Side-chain requirements for a nanobody against a Natronolimnobius DUF7344 protein

An acidic surface with exposed hydrophobic groups poses a chemical problem: a binder must cover the nonpolar atoms while leaving nearby charges paired or solvated. The site considered here, on the DUF7344 domain-containing protein from Natronolimnobius, presents this mixture across helices and a loop. All structures and outcomes below are predictions from a structural model, plausible but untested by experiment.

Target sequence: MNNQYGSIEDLEQATLDESIDDVLRLLAQPYVRTTIRTLYSRPDTTVEQIAVVTAGSVAVTDDHITTKEEFDEIQLHLYHATLPRLERYGWIDFDYEADTVTETGIPDPIYAFLGVDMDE

Starting nanobody: QVQLQESGGGLVQAGDSLRLSCAASGRNFSNWVMGWFRQAPGKEREFVAASLLINLVADSVKGRFTISRNNAKNTVYLQMNSLKPEDTAVYYCVADEDLSLSLVDDPDYWDYWGQGTQVTVSS

Here is the predicted structure of the unmutated complex.
């Protein structure tokens, strides 16, 4: 196993209460990955900070200038899909009234699987 | 004392490019939100662009305008390409220390405004 990435076996052990197929489908979503990466660097953060990281990741990859409308759409997706799903896994505490997101239980093998060895 | 000084406005033809500059002074602005609004005669102030960790533009100028900044000079720029008569307005530089990016398009939430520079685009 590469020292920077977790194995499927490590992931299976860390997520015993969940189907590995469901976890892999979750991690296939770009907004999930940017959320988890943000929380690695900032375990107490805001929806806006996650949206900034997400928009910045798209802008660098696609050489794209983000419009205000596109930024608002990212925030809506985080509010209504990404963050509630991560909260159902018990991985975050999402306070939608305060716009805060706190890491509460993301297993270390999830971080390792995503390769978050680069501290931002 | 915070001061914002716009420059680069003028009269141009449709299709031309123009670059506006805004020099900020009185403190370090590298962690501030900086941006541009415009106001055409008889219209309300309209969001154009903002820059912090990411750059945001209004949908109406996407592909034509870009915002950039030079933190060493405390300066923000608006590059305006493919100008149209509809872009005729007074352009204001704006700055705020802690404005949420979700609020950048509301002129009432910006604490600091420049004096404005006129951009006129003739057909």
């Amino acid at each position: 196993m590469n020292n920077q990435y977790g194995s499927i076996e490590d992931l299976e052990q860390a997520t015993l209460d969940e189907s590995i197929d469901d976890v892999l489908r979750l991690l296939a979503q770009p907004y999930v990955r940017t959320t988890i990466r943000t929380l690695y660097s900032r375990p107490d953060t805001t929806v806006e900070q996650i949206a900034v990281v997400t928009a910045g990741s798209v802008a660098v990859t696609d050489d794209h200038i983000t419009t205000k409308e596109e930024f608002d759409e990212i925030q809506l997706h985080l509010y209504h899909a990404t963050l509630p799903r991560l909260e159902r896994y018990g991985w975050i505490d999402f306070d939608y009234e305060a716009d805060t997101v706190t890491e509460t239980g993301i297993p270390d093998p999830i971080y390792a699987f995503l390769g978050v060895d680069m501290d931002e | 004392q915070v001061q914002l000084q716009e420059s680069g406005g003028g009269l141009v033809q449709a299709g031309d490019s123009l670059r506006l500059s805004c020099a900020a002074s009185g403190r370090n602005f590298s962690n501030w939100v900086m941006g541009w609004f415009r106001q055409a005669p008889g219209k309300e102030r309209e969001f154009v662009a903002a820059s912090l960790l990411i750059n945001l533009v209004a949908d109406s100028v996407k592909g034509r305008f870009t915002i950039s900044r030079n933190n060493a000079k405390n300066t923000v720029y608006l590059q305006m390409n493919s100008l149209k008569p509809e872009d005729t307005a007074v352009y204001y530089c704006v700055a705020d220390e802690d404005l949420s990016l979700s609020l950048v398009d509301d002129p009432d939430y910006w604490d600091y405004w420049g004096q404005g520079t006129q951009v006129t685009v003739s057909s």

Numbering is sequential along each chain and follows no antibody scheme. Initially, the binder's CDR2 lies against target Val52, Phe71 and the loop around Thr66, while CDR3 meets target Glu48 and Lys68. Each candidate is made from the best design so far and compared with it.

1. The CDR3 pair p.Ser100Ile/p.Asp105Glu gives a far poorer predicted binder, with no reliable placement on the target. Isoleucine lacks the hydroxyl that bonds to target Glu48, and glutamate lengthens the side chain that forms a salt bridge with target Lys68. Either could be responsible.

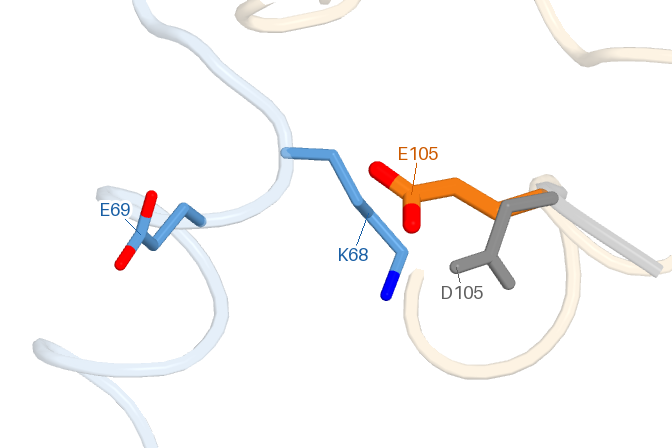
The p.Asp105Glu replacement overlaid on the earlier pose near target Lys68 and Glu69, with the old side chain gray, the new one orange and target residues blue. Here and below, any dashes link polar atoms that lie close in one sampled model; only those that persist from model to model count as bonds in the text.

2. With p.Ser102Met/p.Asp105Gln in CDR3, predicted affinity falls steeply, and no dependable complex emerges. Glutamine cannot keep the salt bridge to target Lys68, while methionine may crowd a position whose backbone bonds to target Glu48 and Lys68.

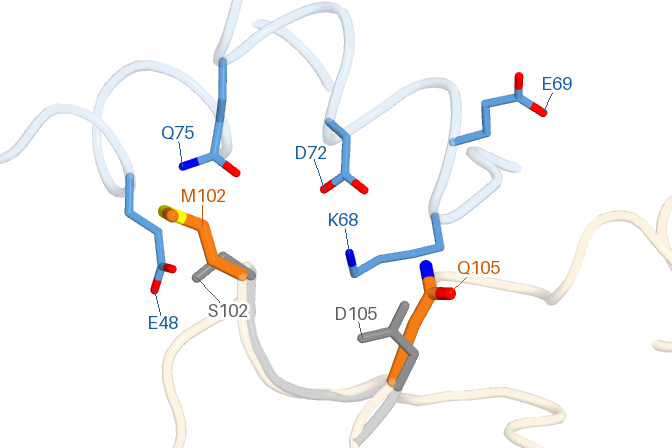
The p.Ser102Met/p.Asp105Gln pair overlaid on the earlier pose near target Glu48, Lys68 and Asp72.

3. In CDR2, p.Leu56Asp/p.Asp59Glu is far inferior by the score, and its binding geometry is uncertain. Binder Leu56 rests on target Thr66 and Phe71, where burying a carboxylate would probably be costly. Glutamate at 59 meanwhile retains a negative charge at a position close to target Glu69.

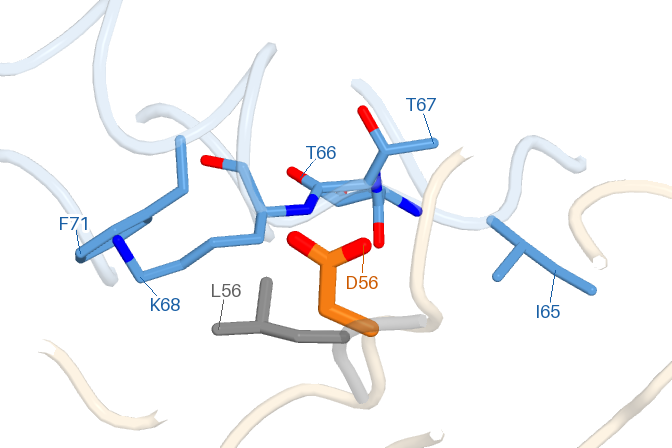
The p.Leu56Asp replacement overlaid on the earlier pose near target Thr66 and Phe71.

4. Predicted affinity drops sharply for p.Leu56Ile/p.Ser102Asp, which cannot be placed with confidence. Isoleucine branches closer to the backbone and may fit target Thr66 and Phe71 less well, while aspartate adds a charge that target Glu48 could repel.

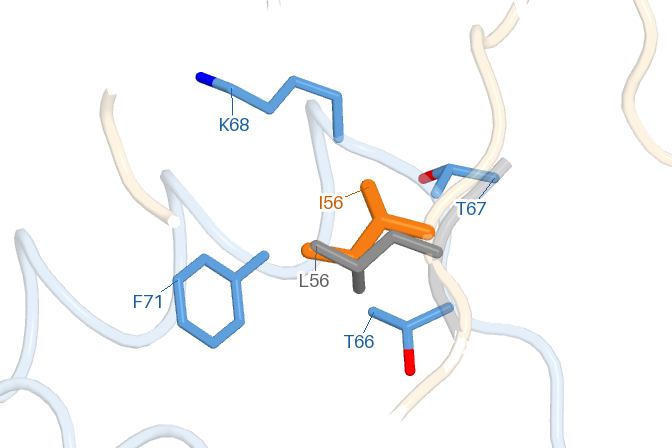
The p.Leu56Ile replacement beside target Thr66 and Phe71.

5. The candidate p.Ser100Asn/p.Leu101Asn is a much poorer predicted binder and has no trustworthy pose. Both original CDR3 residues hydrogen-bond to target Glu48, and Leu101 also covers target Glu48 and Phe71. A polar amide is probably a poor substitute for that hydrocarbon.

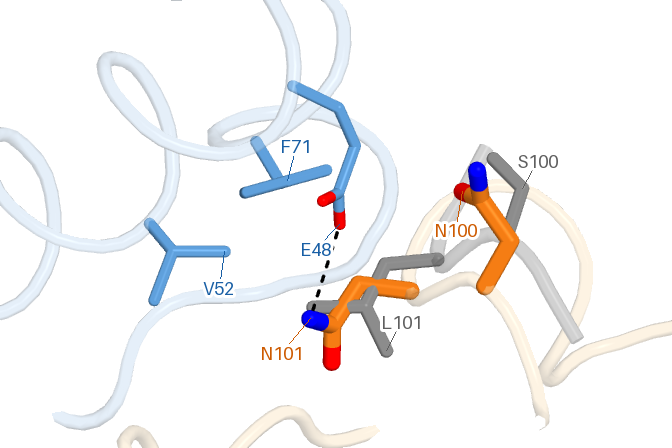
The p.Ser100Asn/p.Leu101Asn pair with target Glu48, Val52 and Phe71.

6. With p.Leu52Arg/p.Asn55Leu in CDR2, predicted affinity rises, and both replacements are carried forward. Binder position 52, previously without a steady partner, forms a salt bridge with target Glu48. Where Asn55 only grazes target Thr66, Leu55 bonds to it backbone to backbone and packs against target Ile65. Together these gains appear to outweigh the loss of binder Ser102's backbone bond to Glu48.

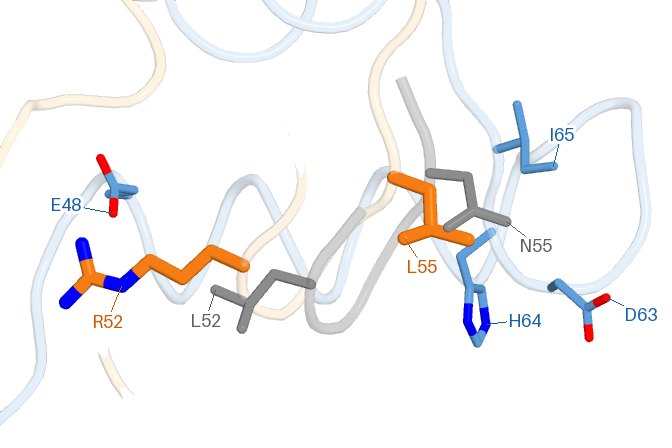
The p.Leu52Arg/p.Asn55Leu pair with target Glu48, His64 and Ile65.

7. The pair p.Leu55Phe/p.Ser102Arg leaves predicted affinity about level and is not retained. Phenylalanine keeps leucine's contacts. Arginine keeps the backbone bond to target Lys68 and adds a hydrogen bond to target Tyr79 and a salt bridge to target Asp99. The cost of desolvating and ordering arginine may cancel these gains.

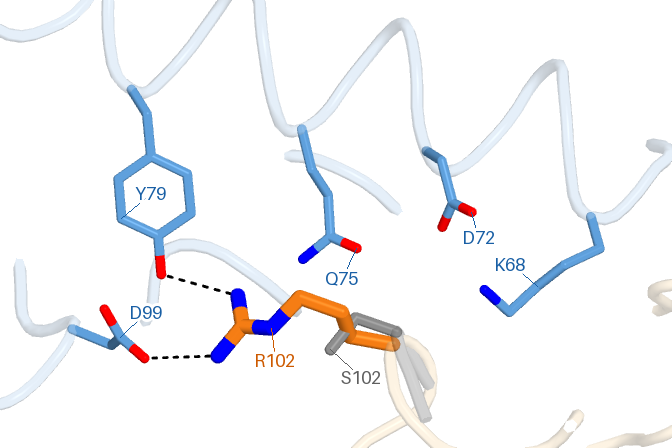
The p.Ser102Arg replacement with target Lys68, Tyr79 and Asp99.

8. By the score, p.Asp59Leu/p.Val104Ser is inferior. Leucine removes a like charge beside target Glu69, but gives up packing there and the hydrogen bond to target Thr67. In CDR3, serine scarcely reaches target Lys68, against which valine packs. Looser contact at either position could explain the result.

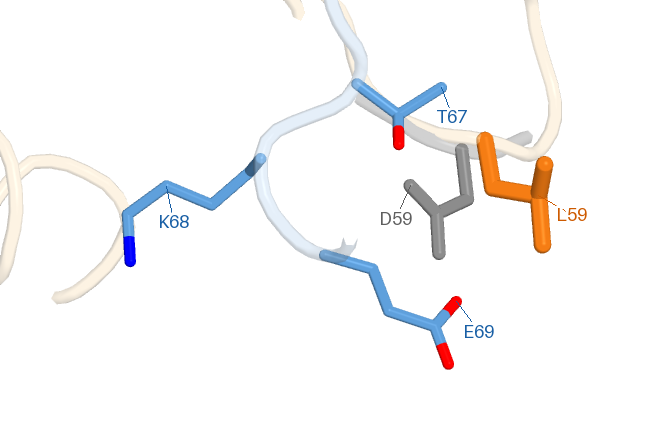
The p.Asp59Leu replacement beside target Thr67 and Glu69.

9. Combining p.Arg52Asp/p.Ile54Ser yields a far poorer predicted binder whose placement is unresolved. Aspartate reverses the charge facing target Glu48, and serine removes the hydrocarbon covering target Val52 and Phe71. Repulsion and lost burial plausibly both contribute.

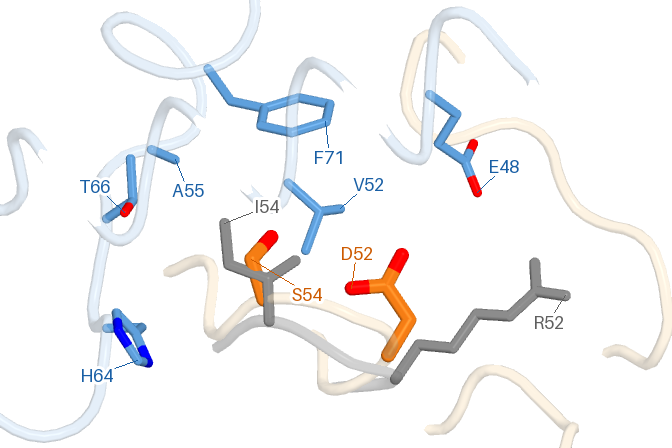
The p.Arg52Asp/p.Ile54Ser pair overlaid on the earlier pose near target Glu48, Val52 and Phe71.

10. Predicted affinity falls with p.Leu55Ile/p.Ser102Thr. Contacts with target Ile65, Thr66 and Lys68 persist, and threonine even adds a hydrogen bond to target Gln75, so the contacts do not explain the decline.

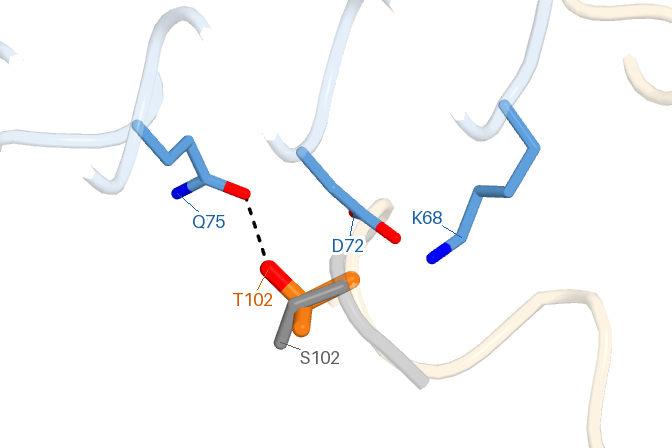
The p.Ser102Thr replacement with target Lys68, Asp72 and Gln75.

11. The aromatic pair p.Leu55Tyr/p.Leu101Trp is far inferior by the score and gives no credible complex. Large rings replace the leucines lying against target Ile65 and Phe71. Since phenylalanine fits at binder position 55 in candidate 7, tryptophan is the likelier cause, although this pair cannot establish that.

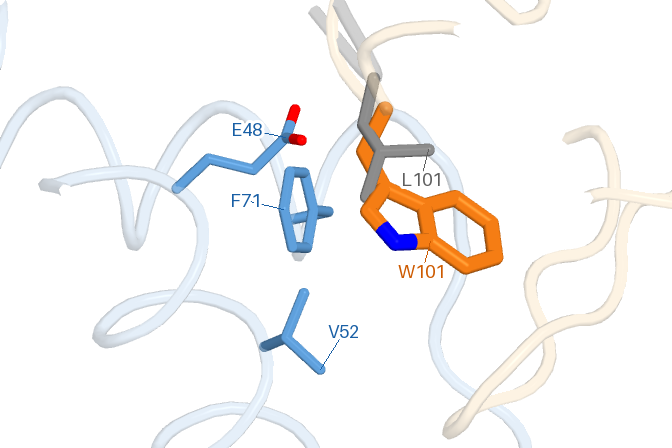
The p.Leu101Trp replacement with target Glu48, Val52 and Phe71.

12. Alone, p.Leu101Met makes a poorer predicted binder. Methionine still touches target Phe71 and keeps the backbone bond to target Glu48, but no longer packs against that glutamate. Binder Leu55 also loses its backbone bond to target Thr66, suggesting that leucine's branched shape at 101 helps seat both binding loops.

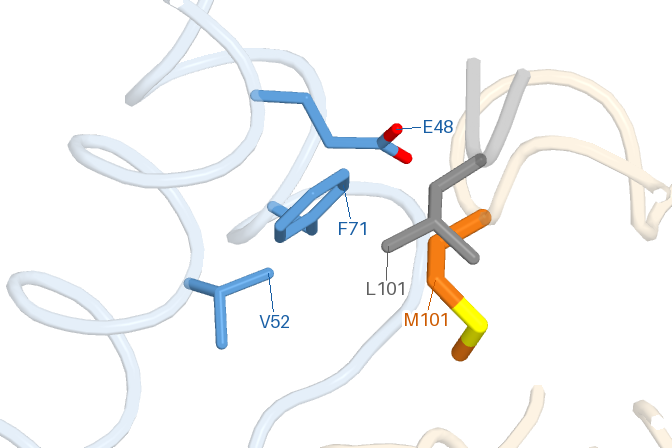
The p.Leu101Met replacement with target Glu48, Val52 and Phe71.

13. The candidate p.Asp59Ser/p.Trp110Tyr is superior by the score and becomes the best design so far. Serine gives up aspartate's bond to target Thr67, but hydrogen-bonds to target Glu69, formerly a like-charged neighbour. Unlike leucine, it removes the charge while staying polar, which may explain the gain. Neither aromatic residue at CDR3 position 110 makes steady target contact, though an indirect contribution remains possible.

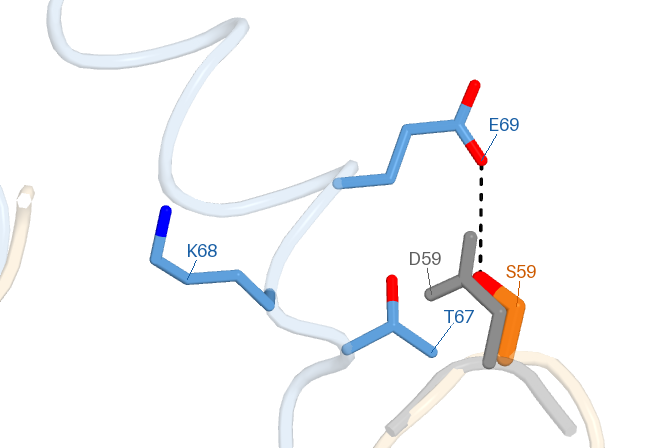
The p.Asp59Ser replacement beside target Thr67 and Glu69.

14. For p.Leu53Met/p.Val104Leu, predicted affinity falls. Methionine in CDR2 packs against target Val52 as leucine does, whereas Leu104 largely loses valine's contact with target Lys68. As with serine in candidate 8, the fit at 104 may be at fault, but neither candidate isolates it.

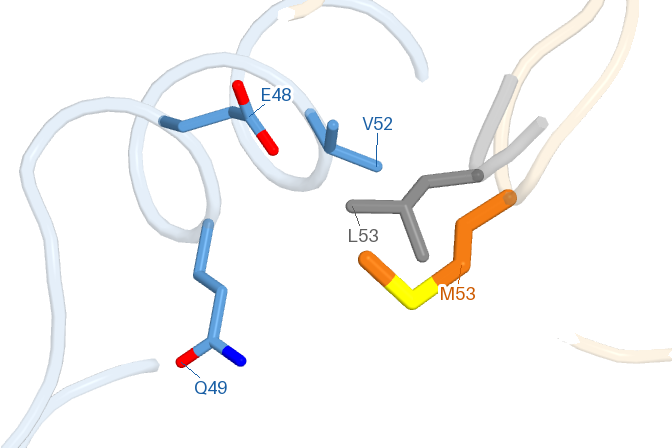
The p.Leu53Met replacement with target Glu48, Gln49 and Val52.

15. On its own, p.Leu101Trp is far inferior by the score, again without a reliable pose. Tryptophan therefore suffices to disrupt the modelled interface, probably because its indole exceeds the space leucine fills against target Glu48 and Phe71.

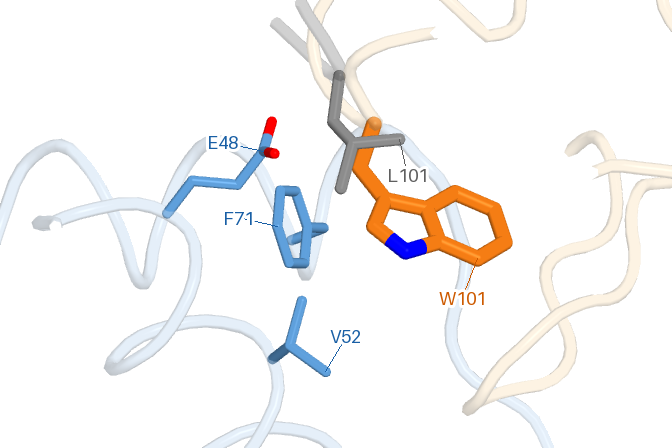
The single p.Leu101Trp replacement near target Glu48, Val52 and Phe71.

16. Predicted affinity is essentially unchanged by p.Leu53Phe/p.Asp105Asn, which is set aside. Asparagine still lies against target Lys68, shedding both that salt bridge and a like-charge approach to target Asp72. Phenylalanine only brushes target Val52, and binder Arg52 loses its bridge to target Glu48. Relief of repulsion may offset these losses.

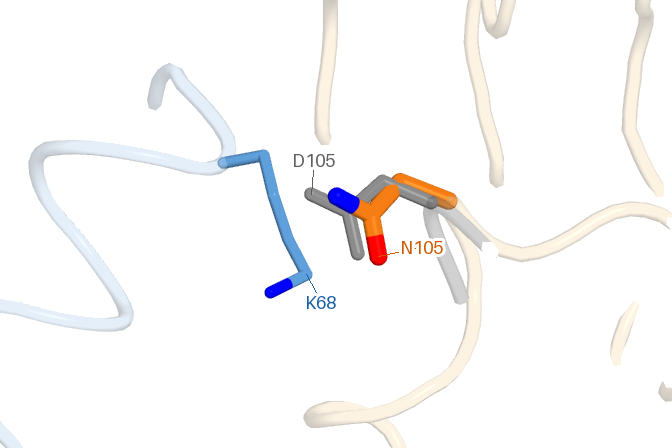
The p.Asp105Asn replacement beside target Lys68.

17. With p.Leu53Pro/p.Ser100Tyr, the nanobody is a much poorer predicted binder. Proline hardly meets target Val52, and the bridge from binder Arg52 to target Glu48 disappears. Tyrosine, like Ser100 at this stage, only skims Glu48. Candidate 16 tolerates similar losses, so proline's backbone constraint or tyrosine's bulk may matter more.

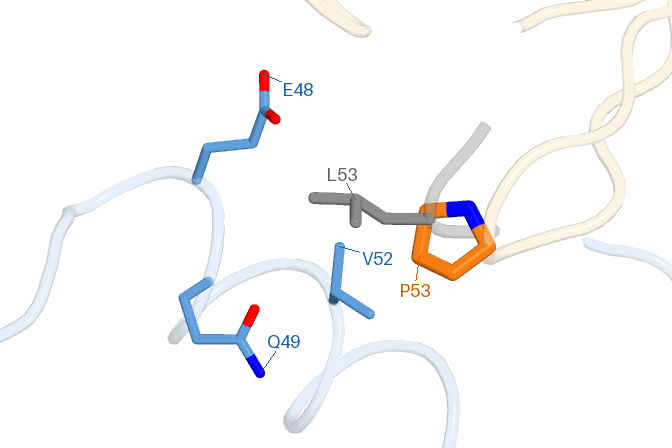
The p.Leu53Pro replacement with target Glu48, Gln49 and Val52.

18. The single replacement p.Leu53Asp raises predicted affinity and is kept. Aspartate packs against target Val52 as leucine does, and binder Ser100 regains its hydrogen bond to target Glu48. An acid is an unexpected fit for this surface. It may help orient the neighbouring binder Arg52 or let the loops settle, but the contacts establish neither explanation.

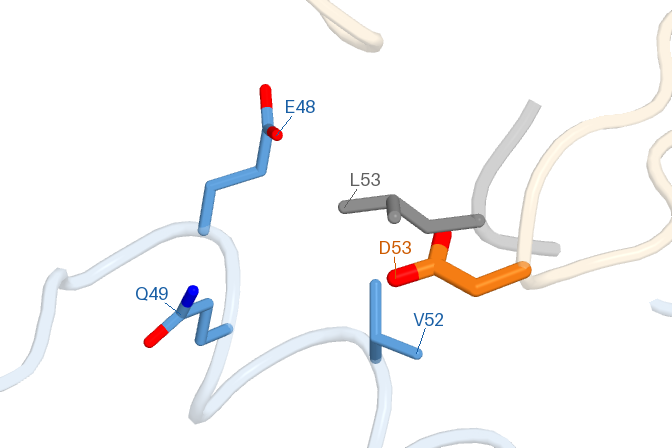
The p.Leu53Asp replacement with target Glu48, Gln49 and Val52.

The best design overall is candidate 18, carrying p.Leu52Arg/p.Leu53Asp/p.Asn55Leu/p.Asp59Ser/p.Trp110Tyr. It is a far better predicted binder than the starting nanobody, and its interface is modelled with moderate confidence.

Final sequence: QVQLQESGGGLVQAGDSLRLSCAASGRNFSNWVMGWFRQAPGKEREFVAASRDILLVASSVKGRFTISRNNAKNTVYLQMNSLKPEDTAVYYCVADEDLSLSLVDDPDYYDYWGQGTQVTVSS

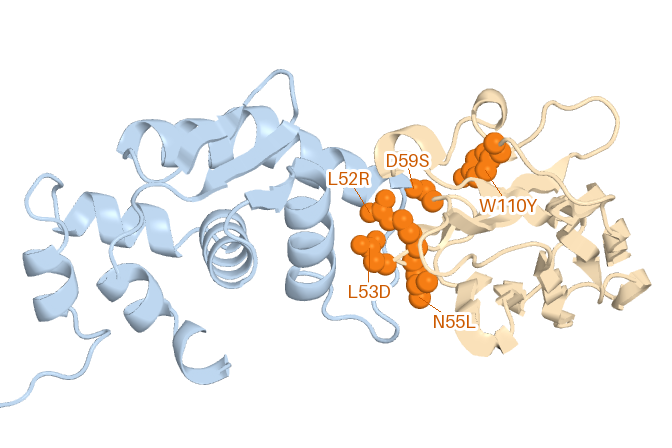
The whole final complex, with the target pale blue, the binder pale orange and side chains that differ from the start as orange spheres.

Against this target, the predictions favor a centre of medium-sized aliphatic side chains. Binder Ile54, Leu56 and Leu101 gather on target Phe71, while binder Leu55 and Val57 cover target Ile65 and pair with the backbone of its loop. The evidence is most direct for leucine at 101, where methionine and tryptophan each lower predicted affinity unaided.

Around that centre, they favor complementary polar groups: binder Arg52 and Ser100 facing target Glu48, neutral Ser59 facing target Glu69, and framework Lys62 paired with target Glu70. Binder Ser102, Val104 and Asp105 hold target Lys68, although the charge at 105 may be dispensable, and aspartate is preferred to leucine at 53. The predictions disfavor great bulk at binder position 101 and, on the weaker evidence of paired replacements, polar residues at 54, 56 or 101, acids at 52 or 102, and proline at 53. Extra hydrogen bonds at the rim do not by themselves ensure a better predicted binder.